The target is a head-tail connector protein from Paenibacillus larvae. The site is a mostly helical surface, with hydrophobic side chains bordered by charged ones, and the binder is a 93-residue miniprotein.

Target sequence: GDQTLSTLLESAKEYLANTGVKESNNYLYKLAVMVWVSIYYEMDDRTLDKLKQSLQTMILQLREVPAT

Starting binder: NSDEDLKEAEDKFFVASIEIFLKAKKESRKVSKKIGGKVSDNPEAVKRIRAIFERLLPEGYKEARKYGFKPKDVPPIDEGMEMAVKLMINILN

Predicted starting complex, target first:
Amino acid sequence: GDQTLSTLLESAKEYLANTGVKESNNYLYKLAVMVWVSIYYEMDDRTLDKLKQSLQTMILQLREVPAT
Amino acid sequence: NSDEDLKEAEDKFFVASIEIFLKAKKESRKVSKKIGGKVSDNPEAVKRIRAIFERLLPEGYKEARKYGFKPKDVPPIDEGMEMAVKLMINILN
Repeated sequence: GDQTLSTLLESAKEYLANTGVKESNNYLYKLAVMVWVSIYYEMDDRTLDKLKQSLQTMILQLREVPAT
Repeated sequence: NSDEDLKEAEDKFFVASIEIFLKAKKESRKVSKKIGGKVSDNPEAVKRIRAIFERLLPEGYKEARKYGFKPKDVPPIDEGMEMAVKLMINILN
């Protein structure tokens, strides 16, 4: 429920920080968090590979944009 | 009204947004199942997925108001919607 998603939200922020992506109000950052949580919350096998691929793309894009 | 209270409200809104994304994903996956190729190559599939987000994203803004956010405090709905739709099409391709 809500408590579980809140815990995953904090974990997603920590994961992204460890890859060099700082927390921001950038909507791409917010989508990257949503993708990370989707991977670990639903574990939907049909979309899993594409979610992981999309996450990596978002991380690369977010590292190229200065944090503001 | 401490910084901790504001962070908690932002996190709850973020959680509500995640729930809406997951719901949109479930609905969009049903659209994807009916085609024999890439979603991005099927304009009707793209249109249906966009319509799913157009229906569901206002629910997220309704949740934002529950937690005290005003329109100026949330991203513009059109920009967020287009980014989310593009993401959904990519993960269903």

Every structure and outcome here is a model's prediction, and none comes from an experiment.

At the start, binder helix 1 lays F14, V15, I18, F21 and L22 across a target surface that includes L5, L9, M34, V37 and Y41. Binder helix 3 adds M83, L87 and I91, against target residues running from Y27 to M58. Each variant is made from the best design so far, the incumbent, and compared with it.

With D11L, the starting design is expected to remain the better binder by far. Binder D11, on helix 1, rests against target L9 and forms a salt bridge with target K13, although the like charge of target E10 is nearby. Leucine cannot make that bridge, but the variant cannot be placed reliably on the target, so the cause is uncertain.

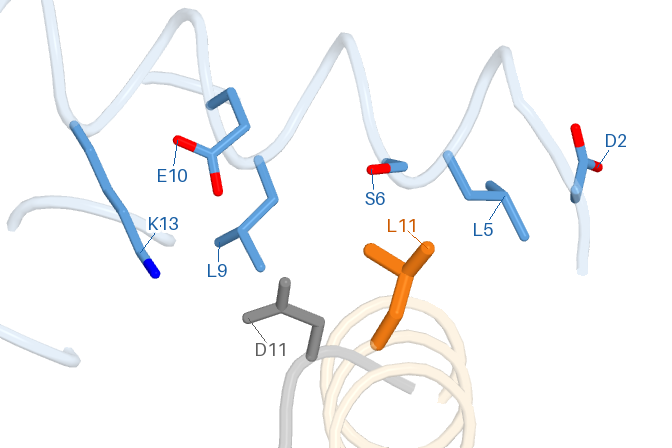
D11L near target L9, E10 and K13, with the old side chain in gray, the new one in orange and target residues in blue. Dashes in these pictures mark polar contacts in a single prediction; the description keeps to bonds found in a majority of the models.

Modeling suggests that with L87I+I91W the binder loses affinity. On helix 3, binder L87 lies against target V35 and M58, and binder I91 against target K50 and L51. A branched isoleucine or a bulky tryptophan could disturb that fit, but there is no dependable pose to inspect.

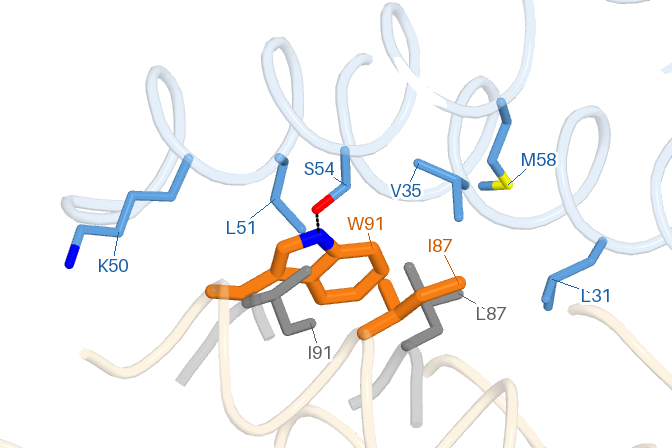
L87I+I91W among target V35, K50, L51 and M58.

According to the prediction, the N90D variant binds about as well as the incumbent. Binder N90, on helix 3, only grazes target K50 and S54. Aspartate still just brushes the lysine and forms no salt bridge, which may be why the added charge brings nothing. It is not kept.

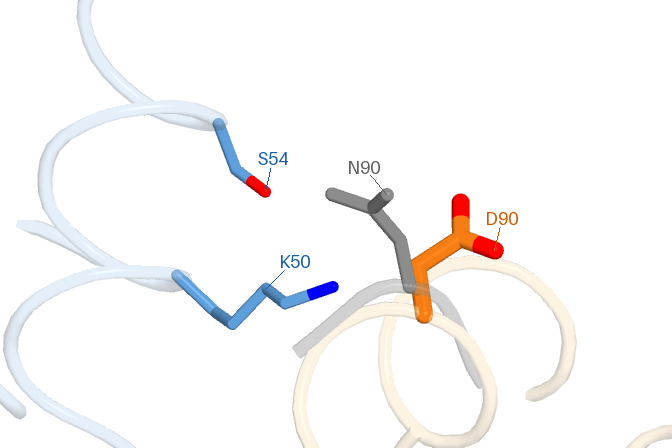
N90D beside target K50 and S54.

With F14M, the incumbent is predicted to be outperformed. At this helix 1 position, phenylalanine and methionine both sit against target L9, K30 and V33, so the contacts alone do not explain the gain. Perhaps a flexible chain settles between them more comfortably than a rigid ring. F14M is carried forward.

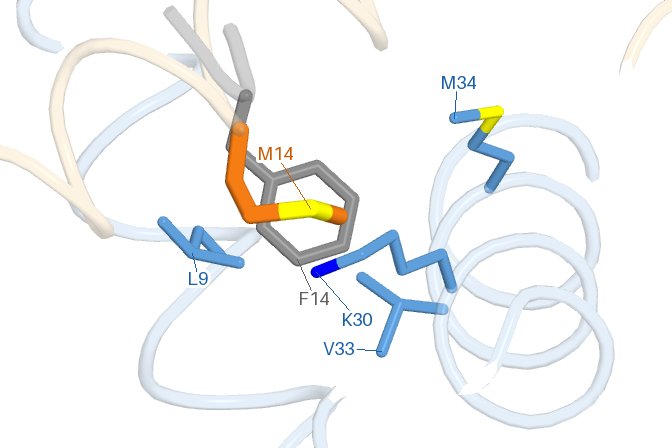
F14M with target L9, K30, V33 and M34.

Modeling suggests that E19K+K25F gains affinity. Binder residue 19 keeps its contact with target L5 and, as lysine, adds a salt bridge to target D2. Farther along helix 1, binder K25 bridges to target E42 and D44 and hydrogen bonds to target T47, whereas phenylalanine nestles against target S38, T47 and L51. Binder R29 meanwhile switches its salt bridge from target D44 to E42. The new charge pair, the added nonpolar contact or both could be responsible, and both substitutions join the incumbent.

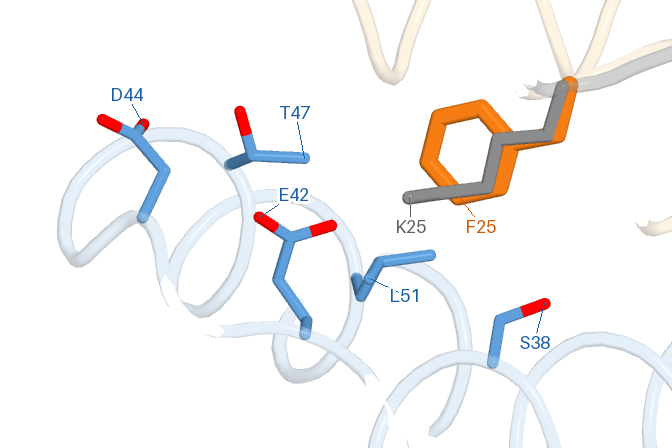
K25F with target S38, E42, D44, T47 and L51.

The D11S variant is predicted to bind much like the incumbent. Serine gives up the salt bridge to target K13 and only skims target L9, E10 and K13. The bridge therefore looks dispensable, perhaps because repulsion from target E10 and E23 offsets it, and its loss alone is an unlikely explanation for the D11L result. Binder D11 stays.

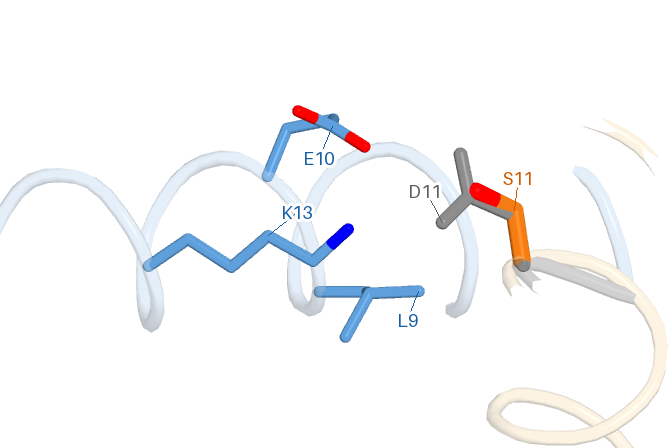
D11S facing target L9, E10 and K13.

Against L22K+L87V, the incumbent is expected to be the better binder. Binder L22 touches target S38 and Y41, while lysine keeps only the tyrosine. Binder L87 spans target L31, V35 and M58, while the shorter valine reaches only the methionine. Packing thins along both helices, so either substitution could be at fault.

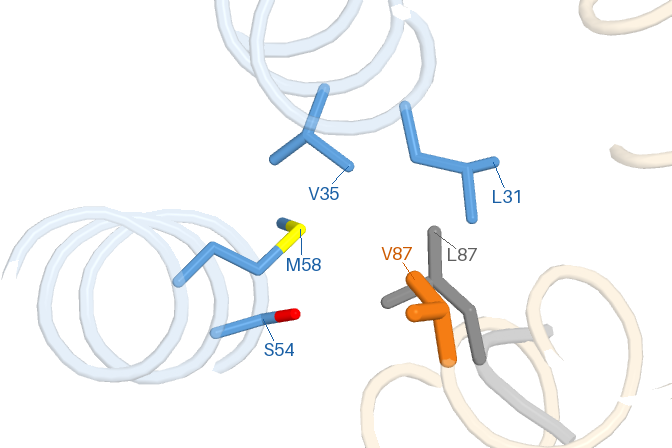
L87V with target L31, V35, S54 and M58.

Modeling points to a large loss of affinity with L22E+F25T. Binder L22 and F25 together cover target S38, Y41, T47 and L51, and neither replacement holds any lasting contact. Binder V15 and I18 also lose target S6 and L9, respectively. Putting polar side chains on two neighboring hydrophobic turns plausibly loosens helix 1 from the target.

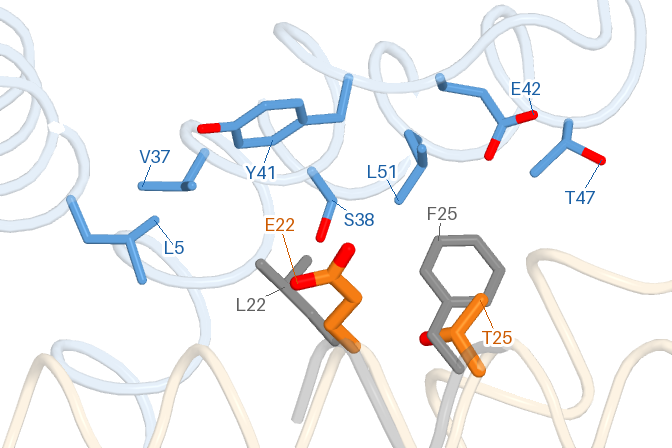
L22E+F25T near target S38, Y41, E42, T47 and L51.

By the prediction, L22R binds about the same as the incumbent. Like lysine, arginine loses target S38 but stays against target Y41, presumably because its long side chain can lie along the ring. Leucine is retained but seems not to be essential, which casts some suspicion on valine in L22K+L87V.

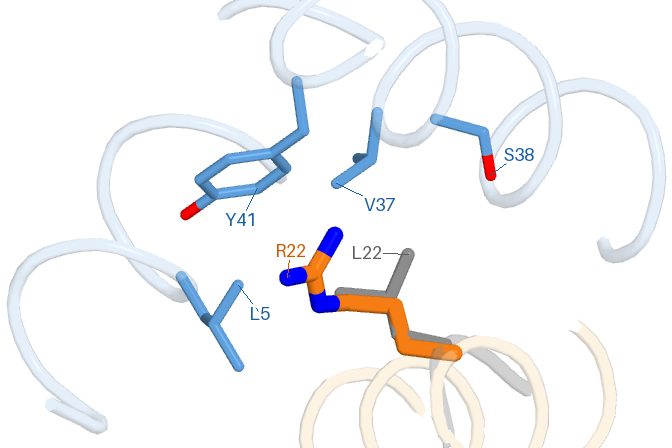
L22R with target L5, V37, S38 and Y41.

With P76V+L87I, the incumbent is expected to be roughly matched. In the binder loop before helix 3, P76 makes a backbone hydrogen bond to target Y27, which valine hardly reaches. Binder I87 keeps target L31 and M58 but loses V35, while binder A84 picks up target L31. Neither substitution is adopted, though this tolerance of isoleucine makes I91W the likelier problem in L87I+I91W.

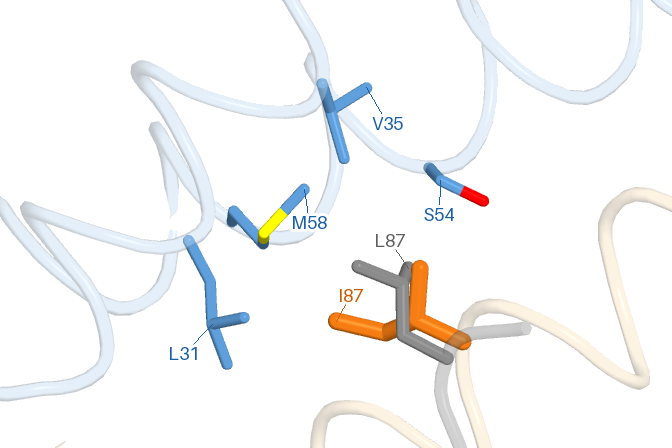
L87I with target L31, V35, S54 and M58.

Modeling suggests that D11L+R29G costs affinity. Binder L11 stays against target L9 but has no bridge to target K13. Glycine removes the bridge from binder R29 to target E42, leaves only a glancing contact with target R46, and may weaken helix 1. The effects cannot be separated, but both variants carrying D11L have fared poorly.

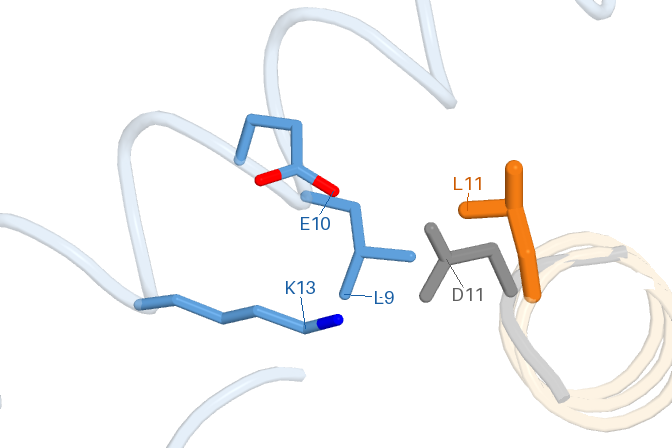
D11L next to target L9, E10 and K13.

According to the prediction, P76F binds better than the incumbent. The proline's backbone hydrogen bond to target Y27 gives way to phenylalanine packing against target M34, a good partner for an aromatic ring. The backbones of binder K72 and D73 now hydrogen bond to target Y27 and K30, respectively, and binder F21 gains target L31 as binder M83 loses it. The benefit may come from the resettled loop as well as the ring itself. P76F is carried forward.

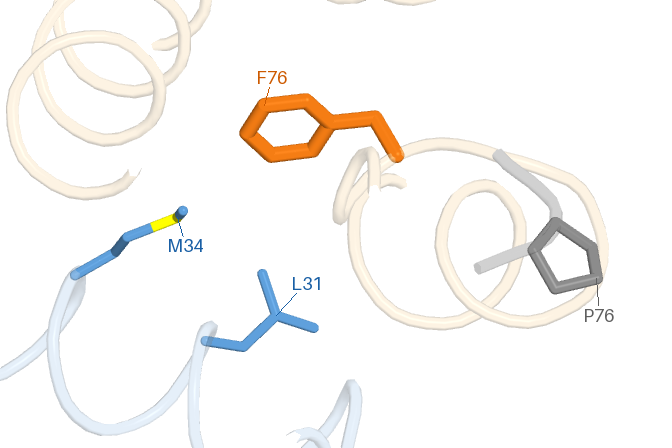
P76F near target L31 and M34, with the old binder laid onto the new pose.

R29Q is expected to leave the incumbent about evenly matched. The salt bridge from binder R29 to target E42 becomes a hydrogen bond from glutamine to the same residue. A neutral polar partner appears sufficient at this edge of the site, and the arginine stays.

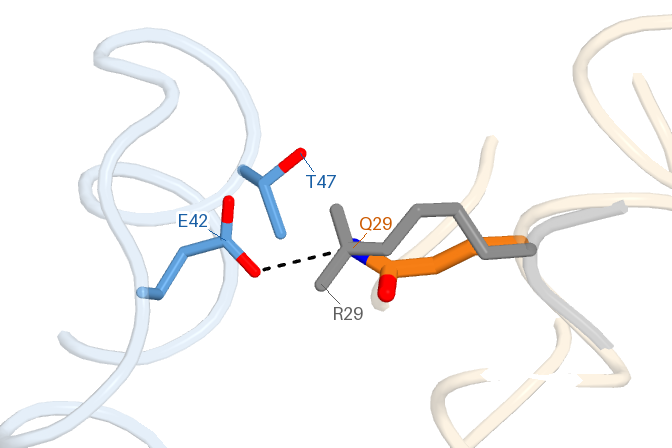
R29Q beside target E42 and T47.

Modeling suggests that with K7R the binder retains its affinity. Binder K7, early in helix 1, pairs with target E10, whereas arginine pairs with target E23. Both sit near the like charge of target K13. Trading one salt bridge for another seems to be an even exchange, and the incumbent stands.

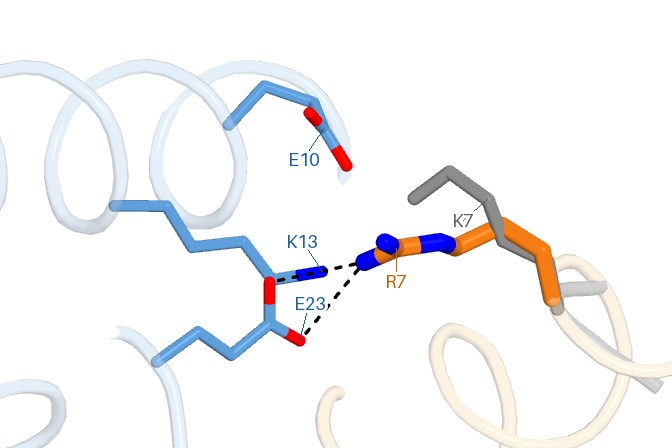
K7R with target E10, K13 and E23.

The S17V+L87W variant is predicted to bind worse than the incumbent. Binder residue 17, on helix 1, scarcely meets target M34 in either form. Tryptophan keeps the leucine's contacts with target L31, V35 and M58, adds target L51 and hydrogen bonds to target S54. However, the backbone bonds from binder K72 and D73 disappear, and binder F25 loses target T47. The large ring may gain local contacts at the expense of the overall fit, although S17V could contribute.

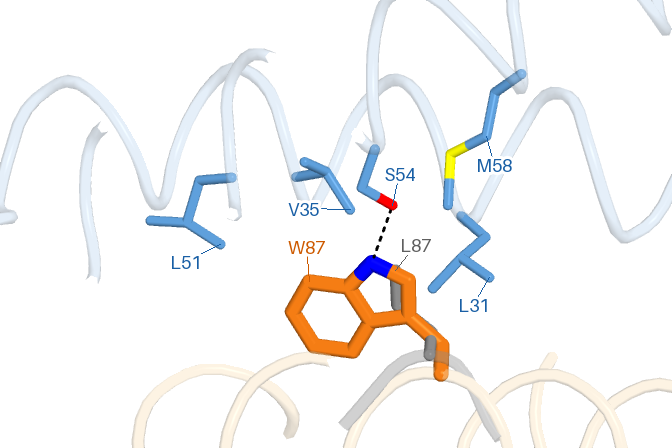
L87W among target L31, V35, L51, S54 and M58.

Against D78F+M81P, the incumbent is expected to be by far the better binder. Neither position touches the target consistently, before or after. Binder D78 is in the loop and M81 in helix 3, where proline would disrupt helical hydrogen bonding. Binder K72 and D73 again lose their backbone bonds to the target, so the damage is probably indirect, through the binder's own shape.

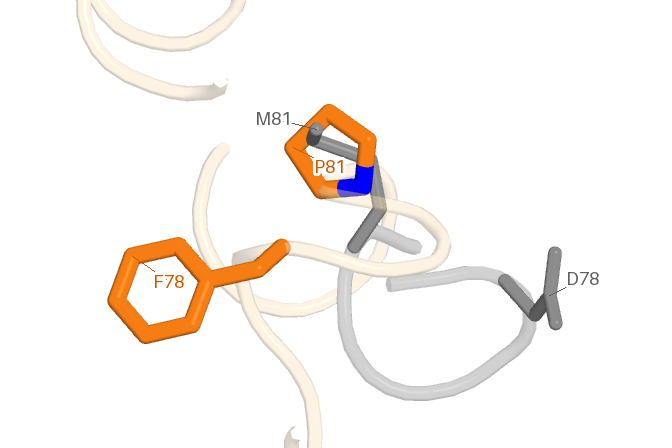
D78F+M81P on the binder, with no target residue close enough to be drawn.

Modeling suggests that F76V loses a great deal of affinity. Valine lies against target Y27 instead of target M34, binder F21 loses target L31, and binder K72 loses its backbone bond to target Y27. Valine also brought no gain in P76V+L87I, so the benefit of P76F probably depends on the large side chain and not merely on removing proline.

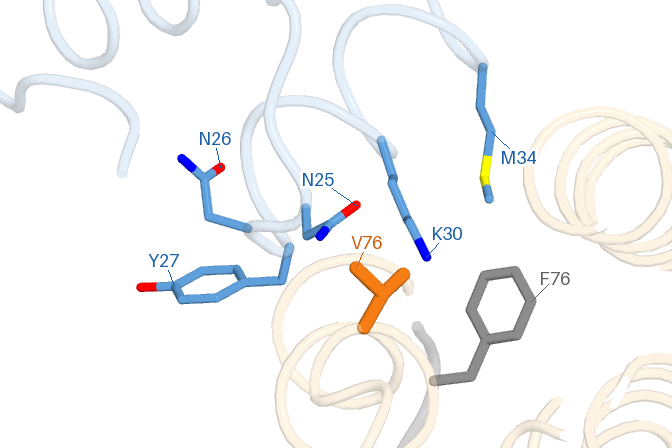
F76V near target Y27, K30 and M34, with the old binder laid onto the new pose.

According to the prediction, K7E+F25L binds about as well as the incumbent. Glutamate drops the bridge from binder K7 to target E10, but also removes a positive charge near target K13. Leucine gives up the packing of binder F25 on target S38, T47 and L51, only brushing target S38 and E42. The contacts do not explain why this costs so little, and the two substitutions may offset each other. Neither is kept.

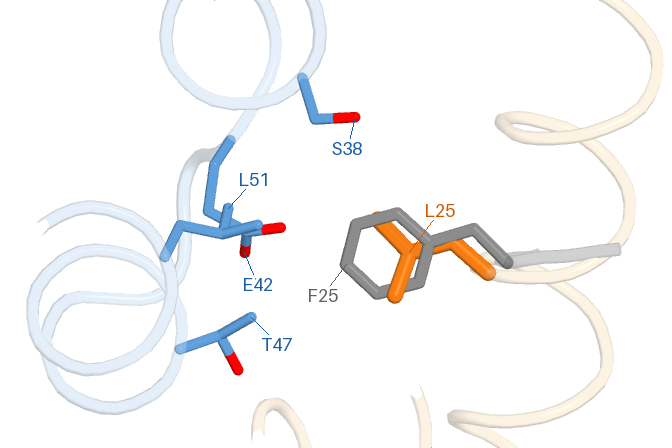
F25L with target S38, E42, T47 and L51.

The best design overall is F14M+E19K+K25F+P76F. It is predicted to bind far better than the starting design, and its interface is modeled with confidence.

Final binder: NSDEDLKEAEDKFMVASIKIFLKAFKESRKVSKKIGGKVSDNPEAVKRIRAIFERLLPEGYKEARKYGFKPKDVPFIDEGMEMAVKLMINILN

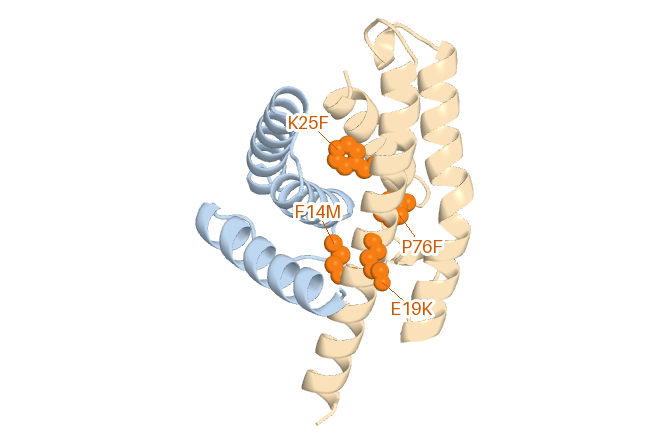
The final complex, with the target in pale blue, the binder in pale orange and the side chains that differ from the start as orange spheres.

For this target, the predictions favor a broad hydrophobic face. On binder helix 1, M14, V15, I18, F21, L22 and F25 cover the target from L5 and L9 across M34 to Y41 and L51. On binder helix 3, M83, A84, L87 and I91 meet target Y27, L28, L31, V35, L51 and M58. The clearest individual preferences are methionine over phenylalanine at binder position 14, and phenylalanine over proline or valine at position 76, where it reaches target M34. Binder K19 and F25 are favored as a pair, and position 87 appears to suit a medium aliphatic side chain, leucine or isoleucine.

The charged rim is more forgiving, with arginine tolerated at binder positions 7 and 22, serine at 11, glutamine at 29 and aspartate at 90. The predictions argue against leucine at 11 and against making 22 and 25 short and polar together. On the weaker evidence of paired substitutions, they also discourage valine or tryptophan at 87, tryptophan at 91, and changes such as proline in helix 3 that could unsettle the binder loop lying against target Y27, K30 and M34.